A positively charged arginine stands out among the mostly nonpolar side chains on one face of the DUF2917 domain-containing protein from Andreprevotia, the target of this antibody Fv. Everything said here about structures and binding comes from computational prediction, not measurement.

Target sequence: MLNDQQHLNIPEQLQALPCGRVVVLPANAQVNVHAGLLWITDDGDQDIVLAAGNSHRGQGRMLAEALEPALFDVDRPDATPVAG

Starting antibody: VH: EVKLEESGGGLVQAGGSMKLSCVASGFTFSDYDMNWVRQSPEKGLEWVAEIDQKELSYATHYAESVKGRFSISRDDSRSTVYLQMNNLRAEDTGIYYCTRVNEYYADVMDYWGQGTSVTVSS VL: DIVLTQSPASLAVSPGQRATISCRPSESYGFSGFYWVNWFQQKPGQPPKLLIYASSNLASGVPARFTGSGSGTDFSLNIHPMEEDDIAMYFCQQLYGNIWTFGGGTKLEIK

Computed backbone of the complex, before any changes:
């Protein structure tokens, strides 16, 4: 449990984020939006708004805020494990 | 195992002040948002305050009923969240729970402490 | 402000039968397939315990006889078959923005 899921390795399961809520995402991850609207900020000095069907790979630390209630998943940049 | 242990409750006179503490163990405290939730027979469960994790800059949020009177804070080096309660009223009487927010699949209060009782006398 | 209306306030169910508890938010969120109602069980002298998160997902260790469903402004918790161990208070919860809201609770008893 502790080393499991929170992991440190994000599963393929969808993540839900209520409107106005901010979440910390894994560094350098690709975010795939299935529903709603996410505002992504990262270390690359970029703000990007993702609607359903769109994806973005961030740079460095990533935050997401739901501008509308959102469903999304997160793919890591490679197979190399990130220690939790 | 995740544990949350509240303390600092008791009897206090209306208009008085009280500070609650909640000591956490079994997880990386700085990675989690923390909350206070209170419960009374009259109002049931009522959210009081939230303090965000370190990465979200420890932002704070309050229920309208306590805004300006209560202050939530945390000390990550002691794995402890606090609730400073000022200008207490009878309607603040209840059991105060410390809770952890799990964000993995959805934001949810996944672990709760046993609670500490606060009684505000008139 | 969102108000969560739970009904009934009290419910008595025979063992083996079905218990259904309703939660109605005063406003709906964004899109179909709503996932933002959480359900908690509270036994006497204990804190609330998470049962269901994001409307329909079982928390770890929760028996499959608990199911959550609903969308928009009409959500339910279903317990089937009802067991004696399920005697408790049940609360729904929503998070919208940074505001957490709880329902008024439903007391579930053996009939």
């Amino acid at each position: 449990m502790l080393n499991d899921q929170q992991h440190l390795n994000i599963p393929e399961q969808l993540q839900a984020l209520p409107c106005g809520r901010v979440v910390v995402l894994p560094a350098n991850a690709q975010v795939n939006v299935h529903a709603g609207l996410l505002w992504i900020t990262d270390d690359g000095d970029q703000d990007i708004v993702l609607a359903a069907g769109n994806s973005h790979r961030g740079q460095g630390r990533m935050l997401a805020e739901a501008l509308e209630p959102a469903l999304f998943d997160v793919d890591r940049p490679d197979a190399t494990p990130v220690a939790g | 195992e995740v544990k949350l242990e509240e303390s600092g409750g008791g009897l206090v006179q209306a208009g008085g002040s009280m500070k609650l503490s909640c000591v956490a163990s079994g997880f990386t405290f700085s990675d989690y948002d923390m909350n206070w939730v209170r419960q009374s027979p009259e109002k049931g469960l009522e959210w009081v305050a939230e303090i965000d994790q370190k990465e979200l800059s420890y932002a704070t949020h309050y229920a309208e009923s306590v805004k300006g009177r209560f202050s939530i804070s945390r000390d990550d080096s002691r794995s402890t969240v606090y609730l400073q309660m000022n200008n207490l009223r009878a309607e603040d009487t209840g059991i105060y729970y410390c809770t952890r927010v799990n964000e993995y699949y959805a934001d949810v209060m996944d672990y709760w402490g046993q609670g500490t009782s606060v009684t505000v006398s008139s | 402000d969102i108000v969560l209306t739970q009904s009934p306030a009290s419910l008595a169910v025979s063992p083996g039968q079905r218990a259904t508890i309703s939660c109605r938010p005063s406003e709906s969120y964004g899109f179909s397939g709503f996932y933002w109602v959480n359900w908690f069980q509270q036994k006497p002298g204990q804190p609330p315990k998470l049962l269901i998160y994001a409307s329909s997902n079982l928390a770890s260790g929760v028996p499959a006889r608990f199911t959550g469903s609903g969308s928009g402004t009409d959500f339910s918790l279903n317990i089937h078959p009802m067991e004696e161990d399920d005697i408790a208070m049940y609360f729904c919860q929503q998070l919208y923005g940074n505001i957490w809201t709880f329902g008024g609770g439903t007391k579930l008893e053996i009939k």

Numbering is sequential along each chain. Antibody residues are marked heavy or light, and unmarked residues belong to the target.

At the start, that arginine, R21, forms salt bridges with heavy D33, E50 and D107. Heavy L56 rests on V22, V24 and L63, while light W36 covers A16, L17, P18, P69 and A70. Each round is compared with the working design, the best so far.

Round 1 tries heavy E103T with light F31E/S32I, and the calculation is indifferent. Heavy T103 keeps the glutamate's hydrogen bond to Q15, which uses the antibody backbone, and its contact with V23. Light E31 gives up the ring's packing on A35 and P69, and light I32 only grazes A35. The starting design stays.

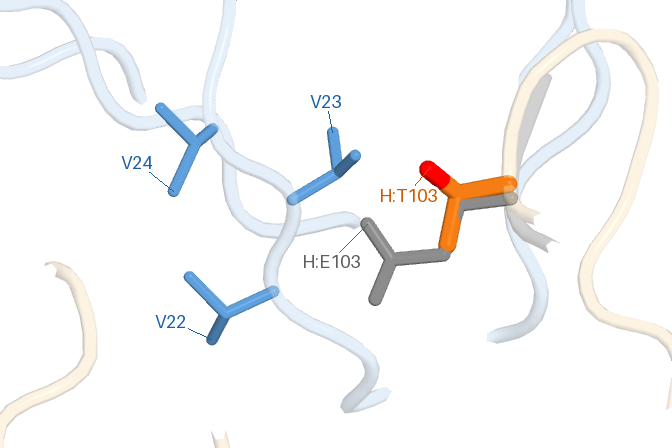
Heavy E103T near V22, V23 and V24, with the old side chain gray, the new one orange and the target blue. Only one of the repeated predictions is pictured each time, with dashes for its possible hydrogen bonds; a bond that most other predictions lack is treated as absent in the text.

Round 2, heavy E103D with light F31D/W36F, is neither favored nor disfavored. Heavy D103 preserves the same contacts. Light D31 leaves the target, and light F36 retains only A16 from the tryptophan's broad footprint. Light F34 reaches P69 in the shifted pose, perhaps compensating. Nothing is carried forward.

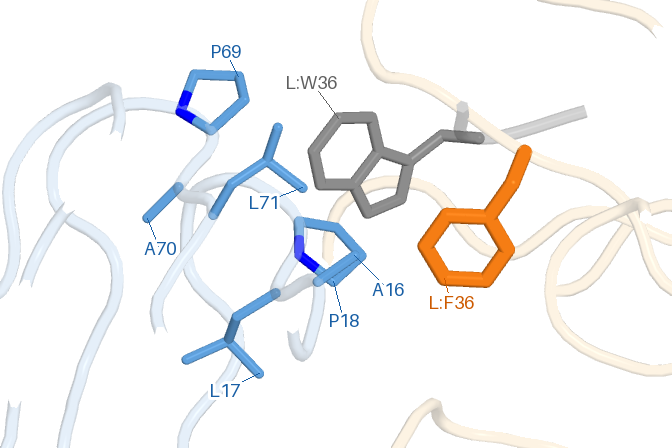
Light W36F beside A16, L17, P18, P69 and A70.

In round 3, heavy Y104H/Y111F with light Y35L/N98L is disfavored by the calculation. No reliable pose emerges, so the new contacts are unknown. Leucine cannot reproduce the side-chain hydrogen bonding of light N98, a partner of R21, but that is only one possible cause.

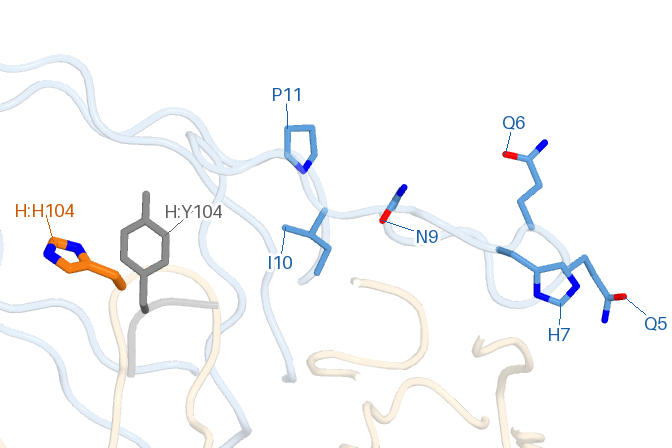
Heavy Y104H near Q5, H7, I10 and P11.

Round 4 combines heavy A106V/D107P with light S32I/W36F, and the calculation favors it. Heavy P107 trades a salt bridge to R21 for nonpolar contact with L17 and P18, which light F36 also touches, along with A16. As the pose shifts, heavy E103 pairs with R21 and heavy Y105 moves from Q13 to I10 and L14. Heavy V106 still only brushes A16, and light I32 has no lasting contact. The likely gain is added packing with the arginine still compensated. This becomes the working design.

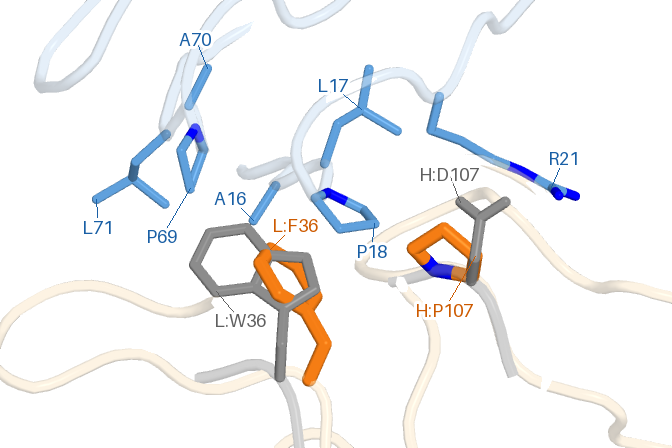
Light W36F and heavy D107P around A16, L17, P18 and R21.

Heavy Y32D/R100K/Y104L with light Y53H, round 5, is disfavored. Heavy L104 gains a backbone hydrogen bond to Q15 but loses the tyrosine's packing on Q5 and I10. Light H53 loses both L8 and a hydrogen bond to the N9 backbone, and heavy positions 32 and 100 lose marginal contacts. Light F36 also slips off L17 and P18. A poorer hold on the target's N-terminal stretch may contribute.

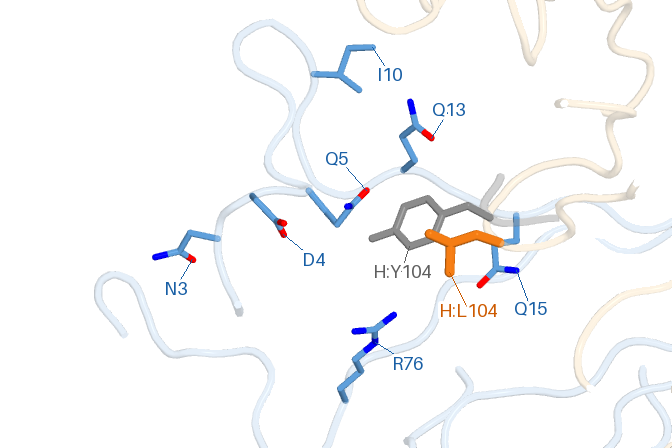
Heavy Y104L near Q5, I10 and Q15.

Round 6 brings heavy L56M/Y105M and light W100Q, which the calculation disfavors. Heavy M56 exchanges L63 for V23. Heavy M105 keeps the main-chain hydrogen bond with A16 but not the ring's contacts with I10, P11 and L14. Light Q100 remains peripheral to R21. The hydrogen bonds from heavy E103 to Q15 and light N98 to R21 also disappear, so the cost may be spread widely.

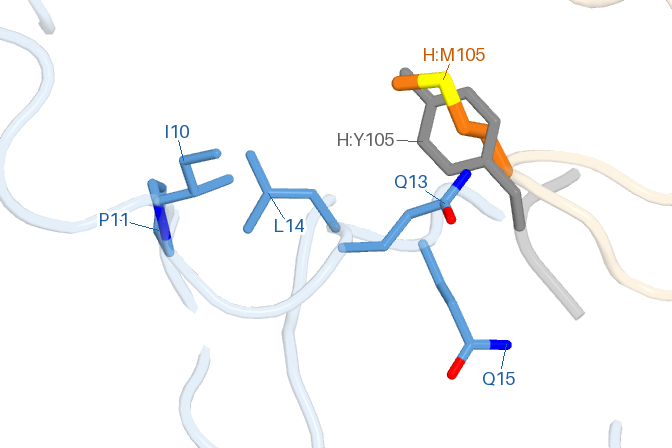
Heavy Y105M beside I10, P11 and L14.

In round 7, heavy Y111K with light F36Y/Y53R/W100Y is strongly disfavored. Light Y36 merely skims A16, perhaps because its hydroxyl suits the nonpolar patch poorly. Heavy K111 leaves H7, and light R53 leaves L8 and N9. Light Y100 gains a hydrogen bond to R21, but light N98 loses its own, and heavy P107 comes off P18.

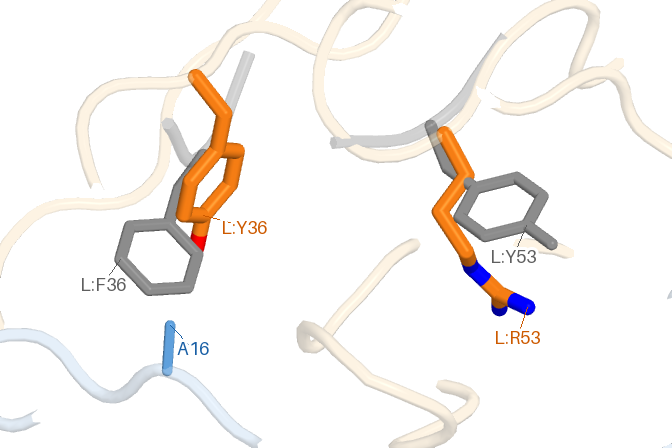
Light F36Y and Y53R with A16 drawn, the old binder laid onto the new pose.

Round 8, heavy Y111F with light G33D/G97S, is favored by the calculation. The mutated residues explain little: heavy F111 still lies against H7, light D33 makes no stable contact, and light S97 loses the glycine's main-chain bond with C19. Nearby, however, light I32 gains P69 and A70, and light Y35 replaces light F34 on A16. Replacing a flexible glycine may help arrange light CDR1, though no variant isolates that effect. All three mutations are kept.

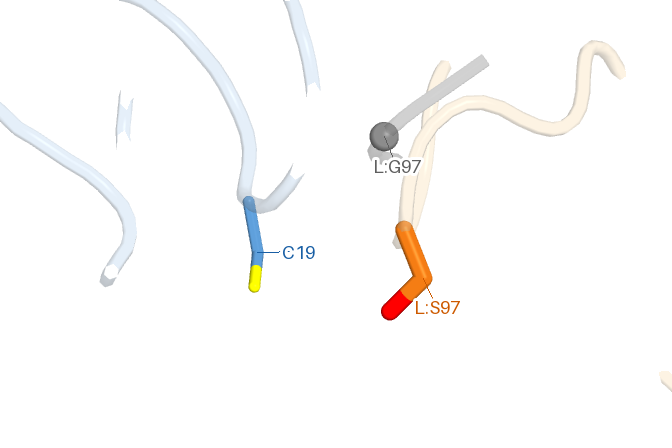
Light G97S beside C19, the old binder laid onto the new pose.

Round 9 makes heavy D33N and light I32L/S55A, and the result is favored. Light L32 extends the contact with P69 and A70 to L71, plausibly because leucine branches farther from the backbone. Light S97 recovers the main-chain bond with C19, while light A55 stays off the target. Heavy N33 surrenders its salt bridge, but R21 still has heavy E50 and E103. The working design takes all three.

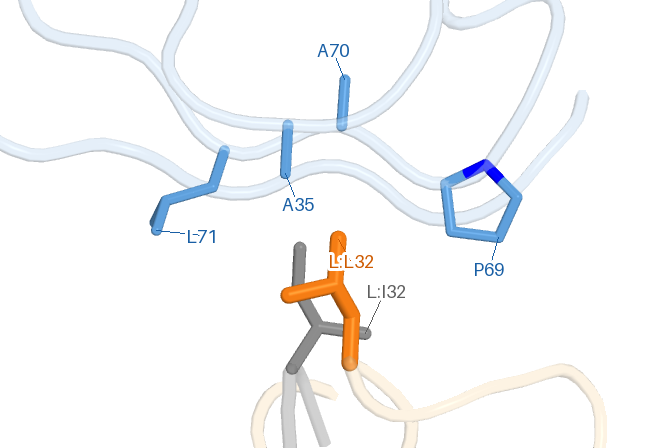
Light I32L near A35, P69, A70 and L71.

For round 10, heavy Q53N with light F36W/Y96H, the calculation is strongly unfavorable. The restored light W36 adds P69 and a hydrogen bond to the A16 backbone, yet light L32 loses P69 and A70, suggesting competition for that surface. The shorter heavy N53 hardly reaches V24, and light H96 abandons C19.

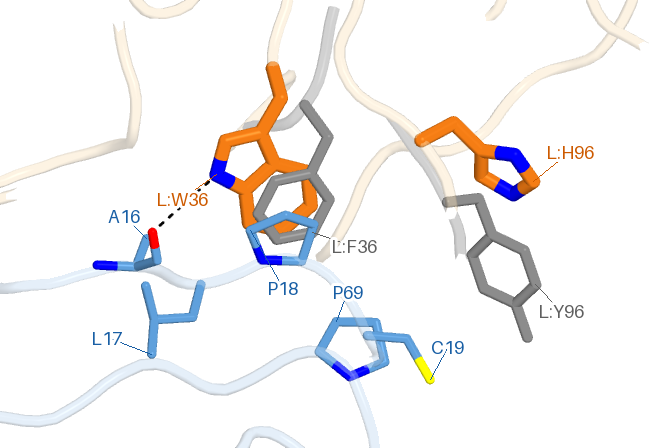
Light F36W and Y96H around A16, L17, P18, C19 and P69.

Round 11, heavy L56V with light F36S/L95K/S97T, is strongly disfavored too. No dependable pose is available to explain it. The set shrinks the side chains that covered V22 to V24 and A16 to P18, and puts a positive charge where light L95 met P18 and R21, any of which could hurt.

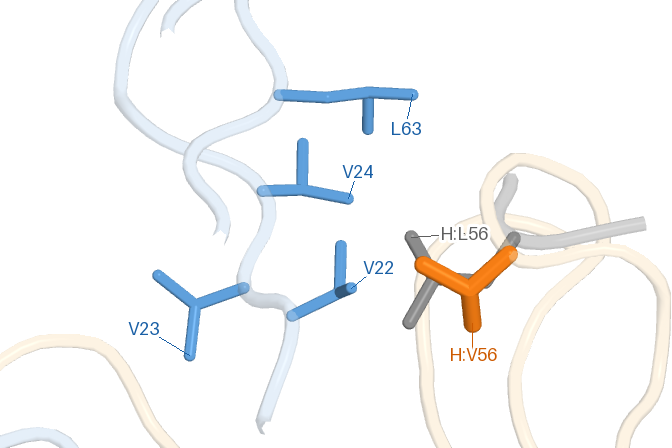
Heavy L56V with V22, V23, V24 and L63.

Heavy E55L/V101N and light F36W make up round 12, which the calculation strongly disfavors. Heavy L55 swaps the salt bridge with R61 for contact with V24, and heavy N101 remains marginal to R21. Light W36 gains P69 but loses A16, and the pose shifts, breaking the bond between light S97 and C19. Either the lost charge pair or the larger ring could be responsible.

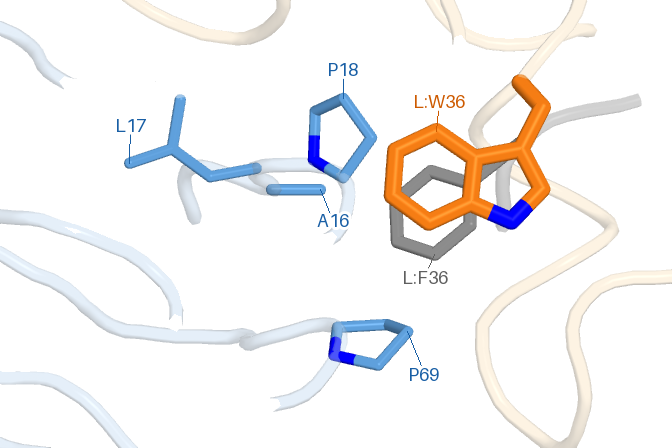
Light F36W beside A16, L17, P18 and P69.

Round 13 tests heavy D31Q/Y104F with light F36L/Y96K and is strongly disfavored. Light L36 holds only P18, suggesting that leucine cannot span the patch as a flat ring does. Light K96 loses C19, heavy F104 keeps I10 but loses L8, and light L32 leaves L71. Heavy position 31 is out of contact before and after.

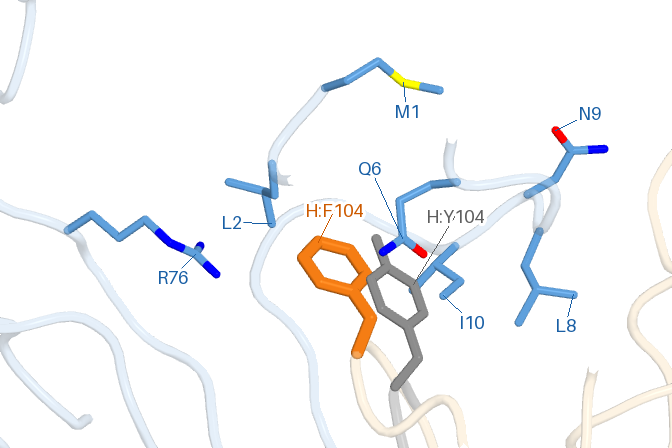
Heavy Y104F near L8, N9 and I10.

In round 14, the calculation disfavors heavy N102Q with light F31D/Y35G. Light G35 has no side chain to cover A16 and L71, and light L32 loses L71 as well. Light D31 drops a faint contact with A35, and heavy Q102 stays clear of the target. Light Y29 and F34 find new contacts in the shifted pose, apparently without making up the loss.

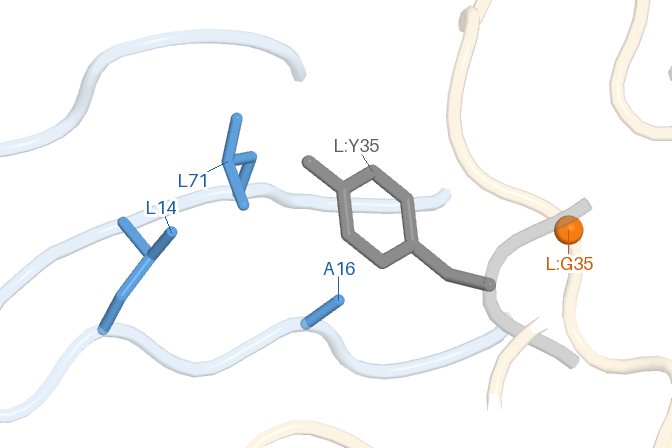
Light Y35G with L14, A16 and L71.

Round 15, heavy N33V/P107M with light F36E/S97F, is strongly disfavored. Light E36 loses A16, L17 and P18, as might be expected of a charge facing nonpolar groups. Light F97 contacts C19 but forfeits the main-chain bond. Heavy M107 keeps P18 and adds V23, while heavy V33 remains at the fringe of R21.

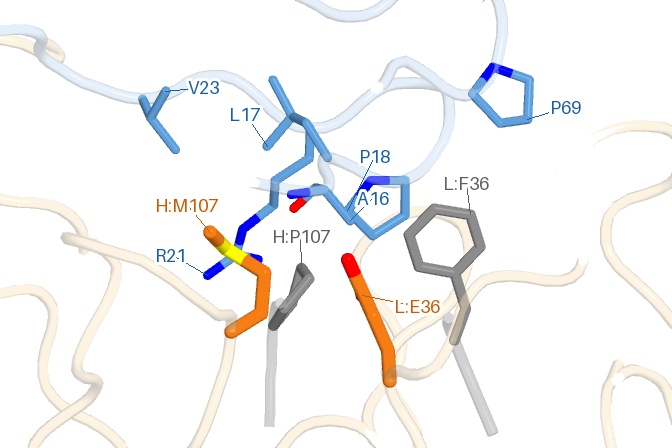
Heavy P107M and light F36E around A16, L17, P18 and V23.

Round 16 tries heavy Y32R/Y105T with light L95I, and the calculation shows no preference. Heavy T105 loses L14 but keeps the main-chain bond with A16, so the ring seems dispensable here. Light I95 meets P18 and R21 as leucine did, and heavy R32 makes no lasting contact. The working design is unchanged.

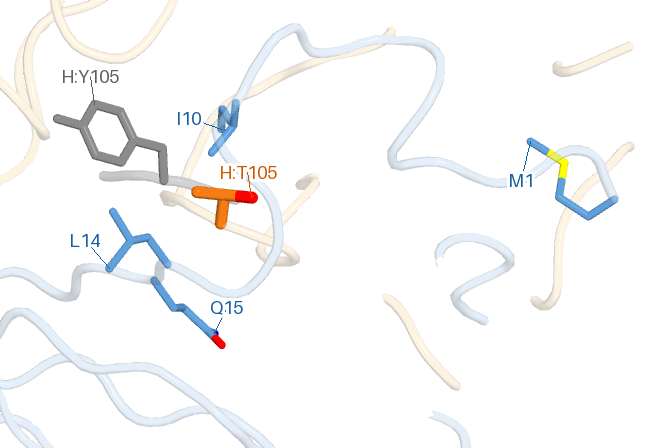
Heavy Y105T near I10, L14 and Q15.

The best design is that of round 9, carrying heavy D33N/A106V/D107P/Y111F and light S32L/G33D/W36F/S55A/G97S. The calculation strongly favors it over the start and models its interface with confidence.

Final antibody: VH: EVKLEESGGGLVQAGGSMKLSCVASGFTFSDYNMNWVRQSPEKGLEWVAEIDQKELSYATHYAESVKGRFSISRDDSRSTVYLQMNNLRAEDTGIYYCTRVNEYYVPVMDFWGQGTSVTVSS VL: DIVLTQSPASLAVSPGQRATISCRPSESYGFLDFYFVNWFQQKPGQPPKLLIYAASNLASGVPARFTGSGSGTDFSLNIHPMEEDDIAMYFCQQLYSNIWTFGGGTKLEIK

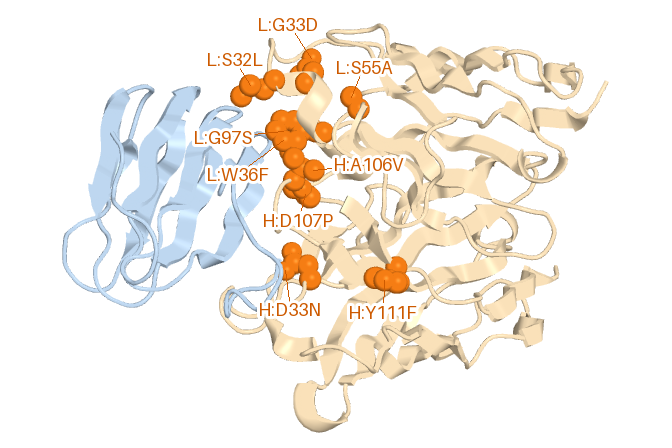
The final complex, with the target pale blue, the binder pale orange and side chains that differ from the start as orange spheres.

Since mutations always come in groups, the preferences at single positions are inferences. The predictions favor a binder that meets R21 with acids at heavy 50 and 103 and an asparagine at light 98, and meets R61 with a glutamate at heavy 55. The starting acids at heavy 33 and 107 are not required.

Around those charges, the predictions favor nonpolar coverage: heavy L56 on V22 to V24 and L63, heavy P107 and a branched aliphatic at light 95 on P18, and light L32 and Y35 around L71. Tyrosines at heavy 104 and light 96 cover L8, I10 and C19. Main-chain hydrogen bonds from heavy 103, heavy 105 and light 97 hold Q15, A16 and C19, and the two heavy positions can tolerate smaller side chains.

On A16 to P18, the predictions favor phenylalanine at light 36. Once it is in place, every set that replaces it with something larger, smaller or more polar is strongly disfavored. They also argue against stripping the rings from light 35 and 96, or disturbing the backbone pairing with C19.